Q: What is the target, and where is the site?

A: It is the flagellar secretion chaperone FliS from a Phycisphaerae bacterium, possibly just one domain. The site is a broad, mostly helical surface mixing hydrophobic and charged side chains. All structures and binding effects here are computed, not measured.

Q: The target sequence is: MSQYDKAKSEYLRTKILTASPEELQLMLYDGAIKFTEEARLAISEGRLEEAHAASVRAQNIVLELSSSLDHEAEPELCGKLASLYNFIYRRLIEGNVKRDAAALEDALKILTYQRETWEMLMAKLAAQKKADQAEVEDGNPAEEPAERPSLSLSV

The starting design, a 73-residue minibinder, is: MSEVEDIFDFFQDLLFEANKDVYKIFKIVVNDPDGYRKLLMRLLDEEIDEDDDDDSDDDGYGEDSFLSFLMRL

Structure prediction before any mutation:
């Protein structure tokens, strides 16, 4: 292994250790997409051991995403998301076992849409943090109301 | 069946709930970030072991590897 590859590995370990929870989620979506794409390509080229390894990595990512859900806090939302992850998981398994590229494409479409949705959520989070910090800097007492307090301000 | 419609409806529900309380959505969905870190570290370690294969070692190794993909993030 070259010194360049060692430096990249150390940088990535630090990146993972210091990433925010939302950045970690994005990394897992990107990983699942990458490994599912690798599995699909490997199947099409008859490289079945590589296809299996890539598929298992994607499956493990989906299982981890599902295990992170706080079902006690929001059982209906988490139940729907868990069902979505189970659907992706089943398509990954079917694609690997049956060498079914269409099943892997279904998983890819949903993972990609989830990733795009997550990026929109991350943008909303960043905007909310900026708005919260601006409210504090104005010297206005931060009564962080549970509802939409800023709306009562501007209407 | 209606699984595709359920998926779109779910994402709309998720975005709607985020408009009400975005912090809550993130806490619910990423309840165990340490588990995420452990998995990502294991995946990174596995990529390093696979890179001992000679077929992609020198020339374009970083282009297709998980390492290169993460560097883009």
């Amino acid at each position: 292994m070259s010194q360049y590859d060692k430096a990249k590995s150390e940088y990535l370990r630090t990146k993972i250790l210091t990433a925010s929870p939302e950045e970690l989620q994005l990394m897992l979506y990107d990983g699942a997409i990458k490994f599912t794409e690798e599995a699909r390509l490997a199947i099409s080229e008859g490289r079945l051991e590589e296809a299996h390894a890539a598929s298992v990595r994607a499956q493990n990512i989906v299982l981890e995403l599902s295990s992170s859900l706080d079902h006690e806090a929001e059982p209906e939302l988490c139940g729907k998301l868990a069902s979505l992850y189970n659907f992706i998981y089943r398509r990954l398994i079917e694609g690997n076992v049956k060498r079914d590229a269409a099943a892997l494409e279904d998983a890819l479409k949903i993972l990609t849409y989830q990733r795009e949705t997550w990026e929109m959520l991350m943008a909303k989070l960043a905007a909310q943090k900026k708005a919260d910090q601006a409210e504090v800097e104005d010297g206005n007492p931060a009564e962080e109301p549970a509802e939409r307090p800023s709306l009562s301000l501007s209407v | 069946m209606s699984e595709v419609e359920d998926i779109f409806d779910f994402f709309q529900d998720l975005l709607f709930e985020a408009n009400k309380d975005v912090y809550k959505i993130f806490k619910i969905v990423v309840n165990d970030p340490d588990g995420y870190r452990k998995l990502l570290m294991r995946l990174l370690d596995e990529e390093i072991d696979e890179d001992d294969d000679d077929d992609s070692d020198d020339d374009g190794y970083g282009e297709d590897s998980f390492l290169s993909f993460l560097m883009r993030l």

What do the binder changes F26L and Y36L do?

A: Predicted binding is stronger, so both enter the working design. Leu26, in the second helix, keeps target Glu22 and Trp118 but touches less than phenylalanine did. Leu36, in the third, stays against target Leu24 and Leu28 while losing tyrosine's hydrogen bond to target Gln25. Smaller side chains may fit more easily.

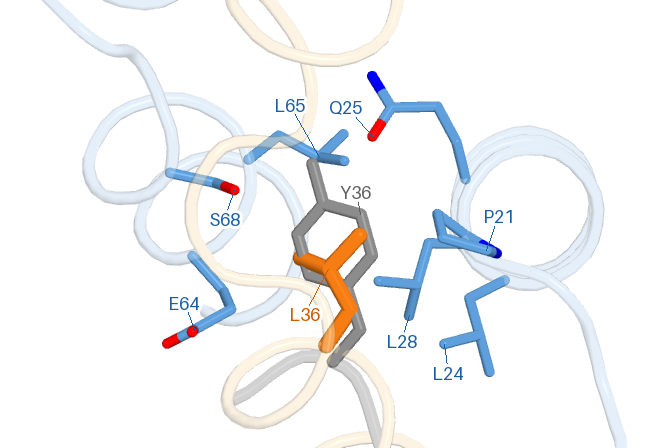
Y36L near target Leu24, Gln25 and Leu28, with the old side chain gray, the new orange and target residues blue. Here and below, any dashes link polar atoms that lie close in one sampled model; the text counts only contacts that most of the models share.

Q: What about F11E, L26E, V30Y and M41E?

A: They are expected to hurt badly and are dropped. Glu11, in the first helix, loses target Leu84, Glu26 sits near the like-charged target Glu22, and Glu41 loses target Arg13. Tyr30 leaves target Trp118 for Ser68 and Asp70. Trading hydrophobic packing for charge is a plausible cause.

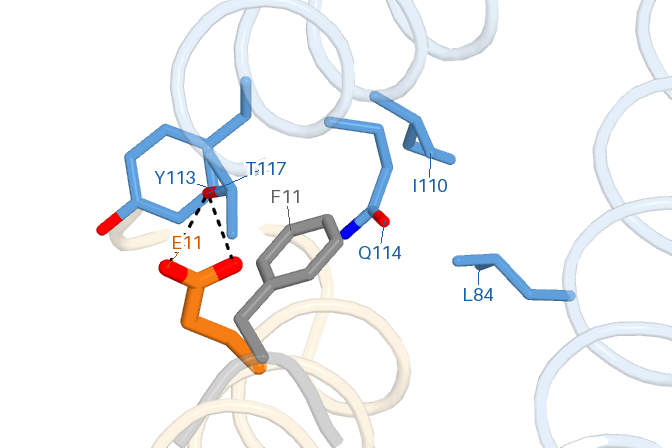
F11E near target Leu84, Tyr113 and Thr117.

Q: And L14F, R37F and L70F?

A: The set is predicted to be neutral and is not kept. Phe14 moves from target Leu77 to Trp118 and Leu121, and Phe70 gains hydrophobic contacts. Phe37, however, cannot make arginine's hydrogen bonds to the target backbone at Ile16, Leu17 and Ala19. Gains and losses may cancel.

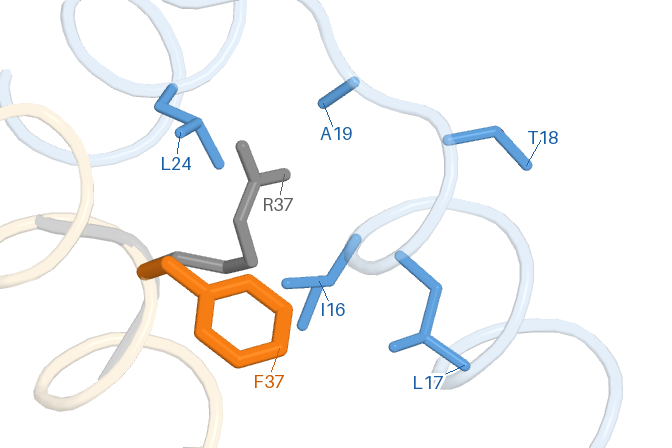
R37F near target Ile16, Leu17 and Ala19.

Q: How do F10W, N19R, D21N and L44W fare?

A: This version ranks worse and is discarded. Trp10 loses target Leu84, Trp44 loses target Arg13 and Ile16, and binder Asp45's salt bridge to that arginine disappears. Positions 19 and 21 contribute little either way, so the bulky tryptophans are the likelier problem.

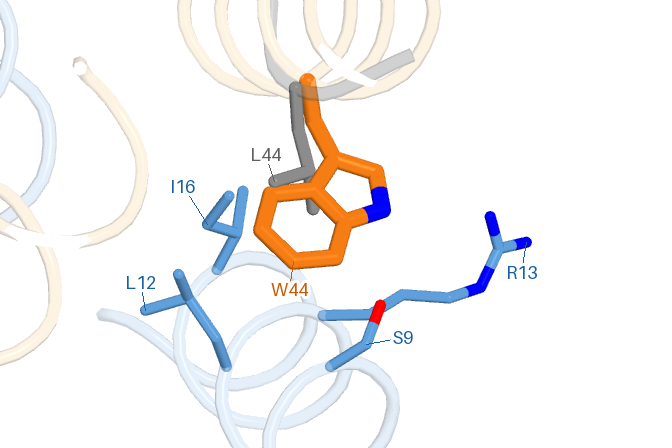
L44W near target Ser9, Leu12, Arg13 and Ile16.

Q: What follows from V22A, M41F and F69N?

A: Predicted binding is about the same, so the working design stands. Ala22 loses target Leu121 but forms a backbone hydrogen bond with target Gln128. Phe41 adds target Leu17, while Asn69 gives up target Asp30.

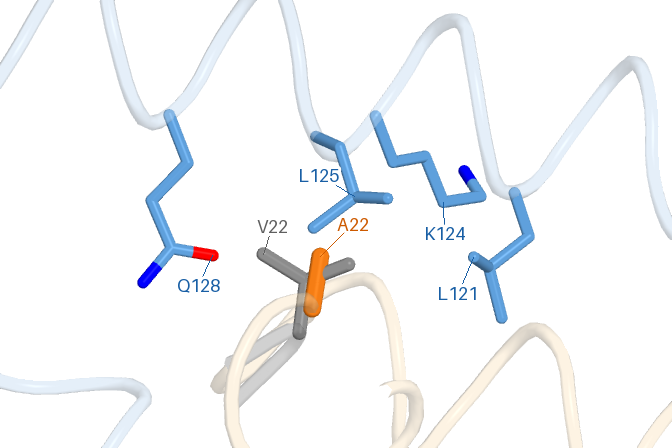
V22A near target Leu121, Lys124, Leu125 and Gln128.

Q: Suppose the changes are F11N, V29A and D32N?

A: They are expected to reduce affinity and are left out. Asn11 exchanges packing against target Leu84 and Tyr113 for hydrogen bonds to target Gln114 and Thr117. Ala29 no longer reaches target Leu81. Asn32 removes a repulsion with target Glu64, apparently too little to offset the lost packing.

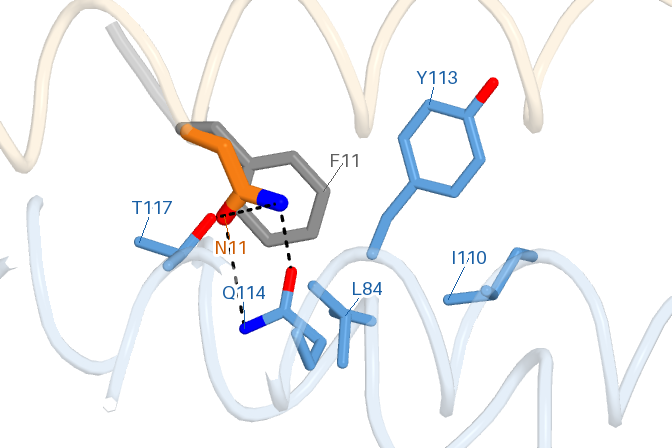
F11N near target Tyr113, Gln114 and Thr117.

Q: What happens with L70F and L73I?

A: The pair ranks about level and is not adopted. Near the binder's end, Phe70 adds packing against target Leu12 and Met27, but Ile73 loses that methionine and only grazes target Lys15. One contact seems to replace another.

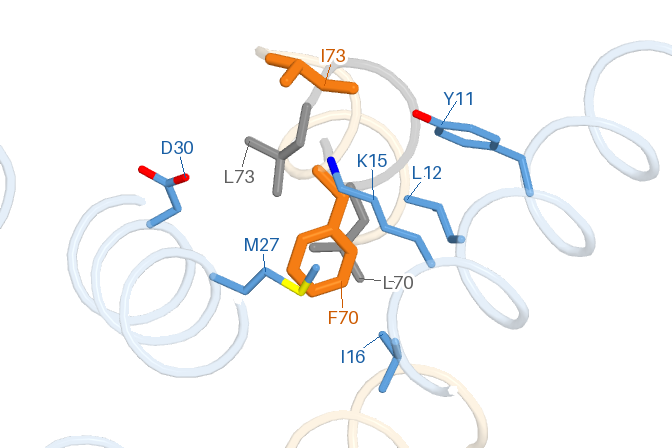
L70F and L73I near target Leu12, Lys15 and Met27.

Q: And I7P, F10V and I28V?

A: These are expected to help, and all join the working design. Pro7 retains target Leu84 and Ile110, Val10 loses only target Leu77, and Val28 keeps its backbone hydrogen bond with target Asp70. Binder Glu5 gains a salt bridge to target Lys80, so the smaller residues may let the first helix settle differently.

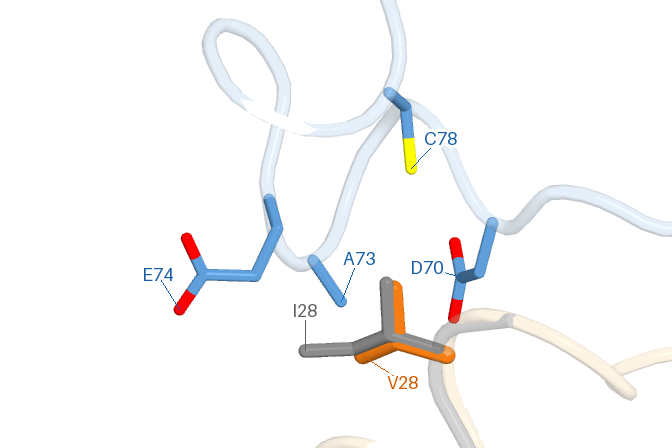
I28V near target Asp70 and Glu74.

Q: What do F11S, L26I and P33M bring?

A: No clear shift in affinity is predicted, and none is retained. Ser11 swaps some hydrophobic packing for hydrogen bonds to target Gln114 and Thr117. Ile26 stays on target Trp118, and Met33 extends from target Pro21 to Ser20 and Leu24.

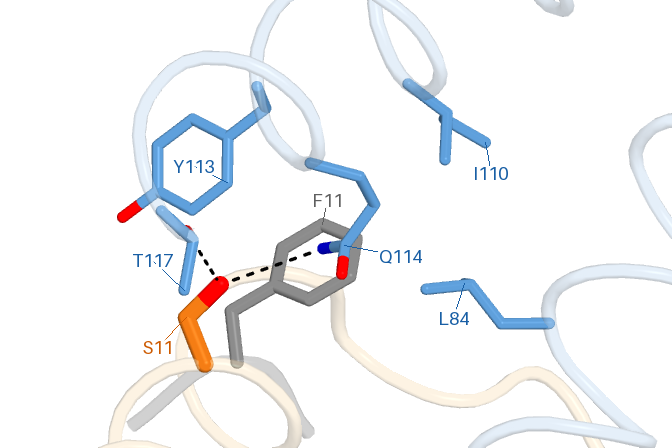
F11S near target Tyr113, Gln114 and Thr117.

Q: How about L14E, M41L and L70Y?

A: Predicted binding is weaker, so they are set aside. Glu14 pairs with target Lys80, but binder Glu5 loses that partner. Leu41 loses target Arg13, while Tyr70 hydrogen-bonds to the target backbone at Met27 and Gly31. Placing a charge against target Leu77 may outweigh the new bonds.

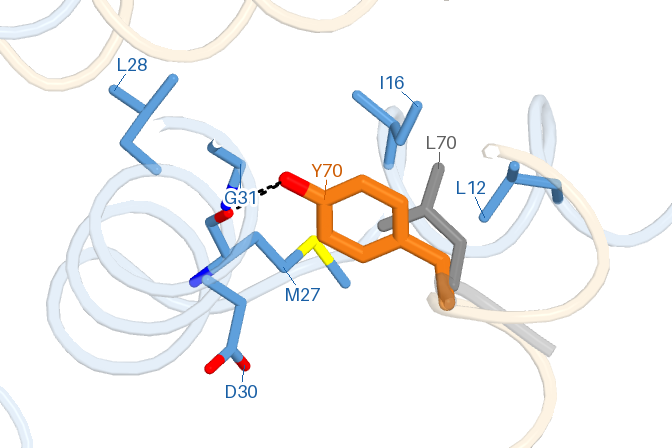
L70Y near target Leu12, Met27 and Gly31.

Q: What comes of P33E, L36W, L39Y and M41E?

A: The combination is predicted to be strongly deleterious and is dropped. Glu33 still touches target Pro21, Trp36 and Tyr39 reach more target residues, and Glu41 forms a salt bridge with target Arg13. Yet binder Arg37 and Leu40 lose packing against target Ile16 and Leu24, respectively. The large rings may crowd the third helix.

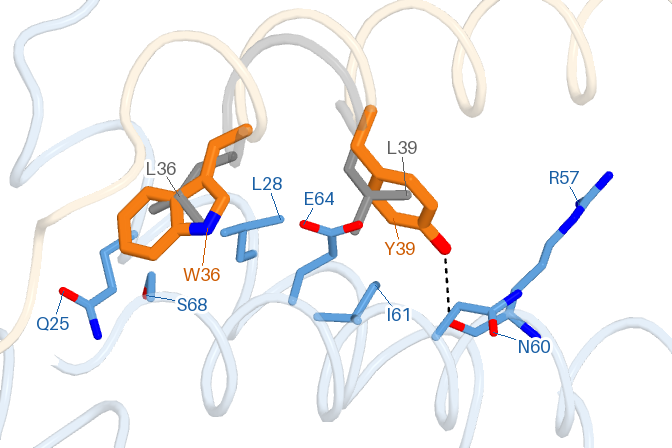
L36W and L39Y near target Leu28, Ile61 and Glu64.

Q: And F11N, L26I, S65R and L70V?

A: Together they are expected to enhance affinity, and all enter the working design. In the fourth helix, Arg65 turns a glancing contact into a salt bridge with target Glu38, despite nearby target Arg57. Ile26 and Val70 keep target Trp118 and Leu12, respectively. Asn11 again trades packing for hydrogen bonds to target Gln114 and Thr117. It also appeared in a set that ranked worse, so its value may depend on its companions.

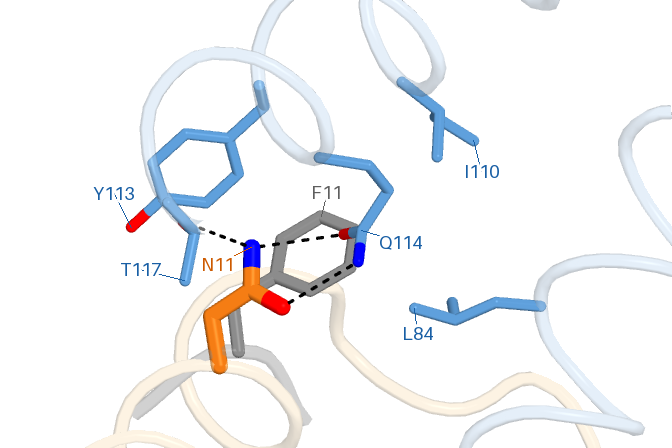
F11N near target Ile110, Gln114 and Thr117.

Q: What is the effect of I26A and L44V?

A: Predicted binding hardly moves, and the working design stays. Ala26 only brushes target Glu22 and Trp118, while Val44 loses target Leu12 and Ile16. The contacts don't explain why this costs so little.

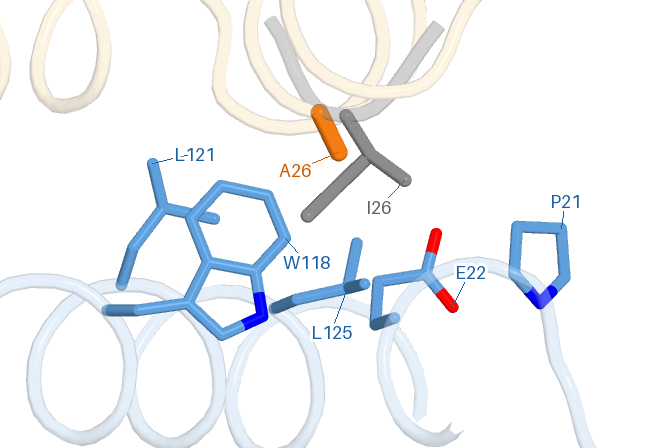
I26A near target Glu22 and Trp118.

Q: What about V4P and D13E?

A: They are predicted to be neutral and are passed over. Pro4 gives the opening loop a contact with target Phe87. Glu13 preserves the salt bridge to target Lys80 and adds packing, but approaches the like-charged target Glu76, perhaps cancelling the gain.

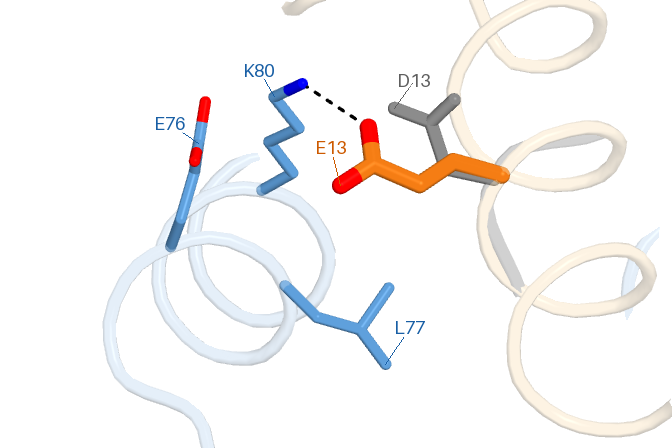
D13E near target Glu76, Leu77 and Lys80.

Q: How do P33A, L36V and L73M compare?

A: They rank about the same and are not kept. Ala33 loses target Pro21, Val36 still packs against target Leu24 and Leu28, and Met73 trades target Lys15 for Glu23 and Leu26. Valine seems sufficient at position 36.

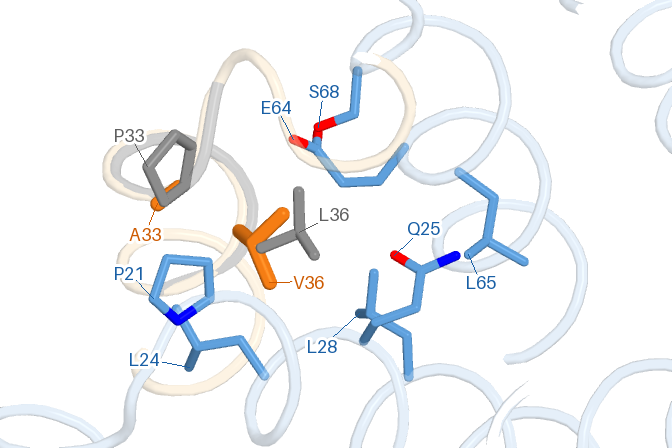
L36V and P33A near target Pro21, Leu24 and Leu28.

Q: And V22A, V29L, D45K and F69L?

A: They are expected neither to help nor to hurt, so nothing carries forward. Ala22 again bonds through its backbone to target Gln128, Leu29 adds target Leu69, and binder Leu69 loses target Met27 and Gly31. Lys45 forfeits the salt bridge to target Arg13, suggesting that pairing is dispensable.

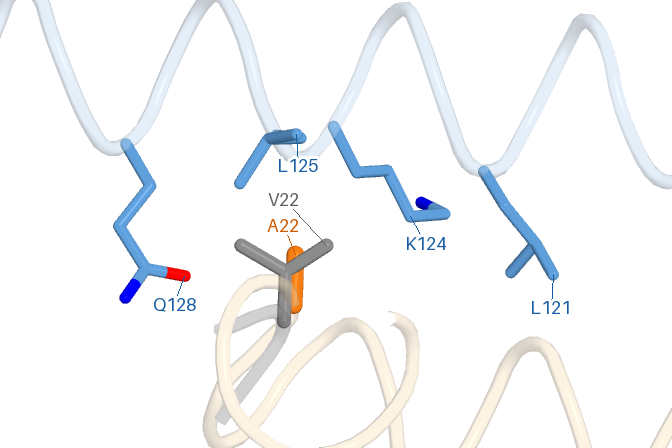
V22A near target Lys124, Leu125 and Gln128.

Q: What do E5Q, L36I, L39T and L40M do?

A: Predicted affinity is essentially unchanged, and the working design holds. Gln5 still touches target Lys80, and Ile36 and Met40 stay against target Leu28. Thr39 trades packing on target Leu28 and Ile61 for a hydrogen bond to target Glu64, possibly an even exchange.

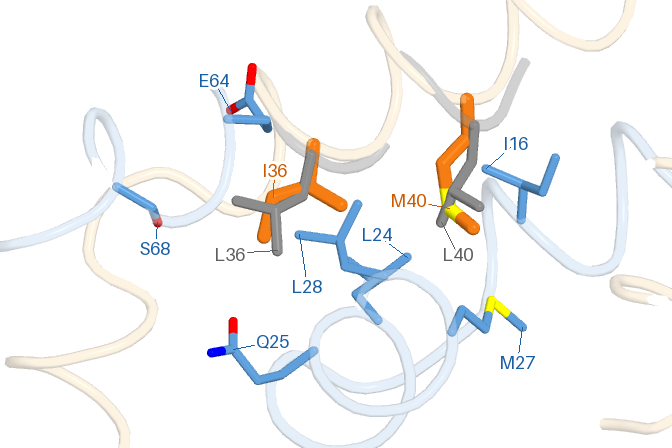
L36I and L40M near target Leu24, Met27 and Leu28.

Q: What happens with I26K and G35H?

A: Predicted binding is much weaker, and both are dropped. Lys26 gains a salt bridge to target Glu22 but leaves target Trp118. His35, like glycine, scarcely meets target Glu64, though binder Asn31 loses a hydrogen bond to target Ser68. Since alanine was tolerated at position 26, charge may matter more than lost packing, or replacing glycine may strain the binder.

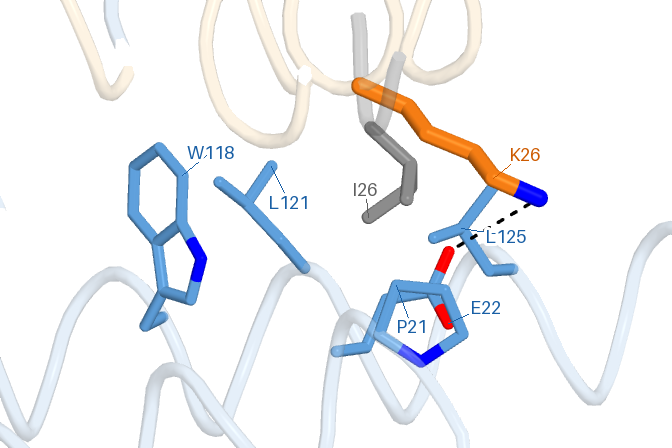
I26K near target Glu22, Trp118 and Leu125.

Q: And L14E with Y23T?

A: This pair ranks far worse and is discarded. Glu14 pairs with target Lys80 but loses target Leu77 and Leu121 and nears the acidic target Glu76. Thr23 gives up most of tyrosine's packing along target Leu125, Gln128 and Lys129, plus its hydrogen bond to target Asp132. Either loss could be responsible.

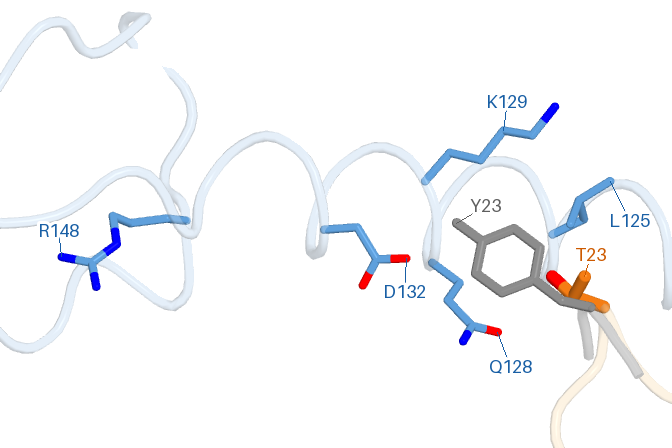
Y23T near target Leu125, Gln128, Lys129 and Asp132.

Q: Which design is best overall?

A: The working design from round 12 ranks far better than the start, with a confidently predicted interface. It carries I7P, F10V, F11N, F26I, I28V, Y36L, S65R and L70V.

Its sequence is: MSEVEDPFDVNQDLLFEANKDVYKIIKVVVNDPDGLRKLLMRLLDEEIDEDDDDDSDDDGYGEDRFLSFVMRL

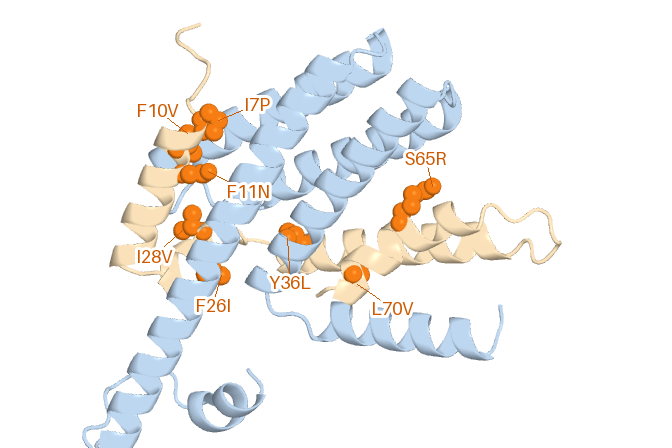
The final complex, with the target pale blue, the binder pale orange and side chains differing from the start as orange spheres.

Q: What does this target want from a binder?

A: The predictions favor modest hydrophobic side chains along the helices: binder positions 7 and 10 against target Leu84, 14 against target Leu77 and Leu121, 26 and 29 against target Trp118, and 36, 39 and 40 around target Leu28. They also favor keeping binder Tyr23 along target Leu125.

Polar groups suit particular spots in the models: binder Asn11 beside target Gln114 and Thr117, Arg37 against the target backbone, Arg65 opposite target Glu38, and an acid at 13 facing target Lys80.

The predictions disfavor sets placing a charge at binder position 26, glutamate at 14 or 41, or tryptophan at 10, 36 or 44, even when new salt bridges or contacts appear. Because changes came in groups, these preferences remain inferences.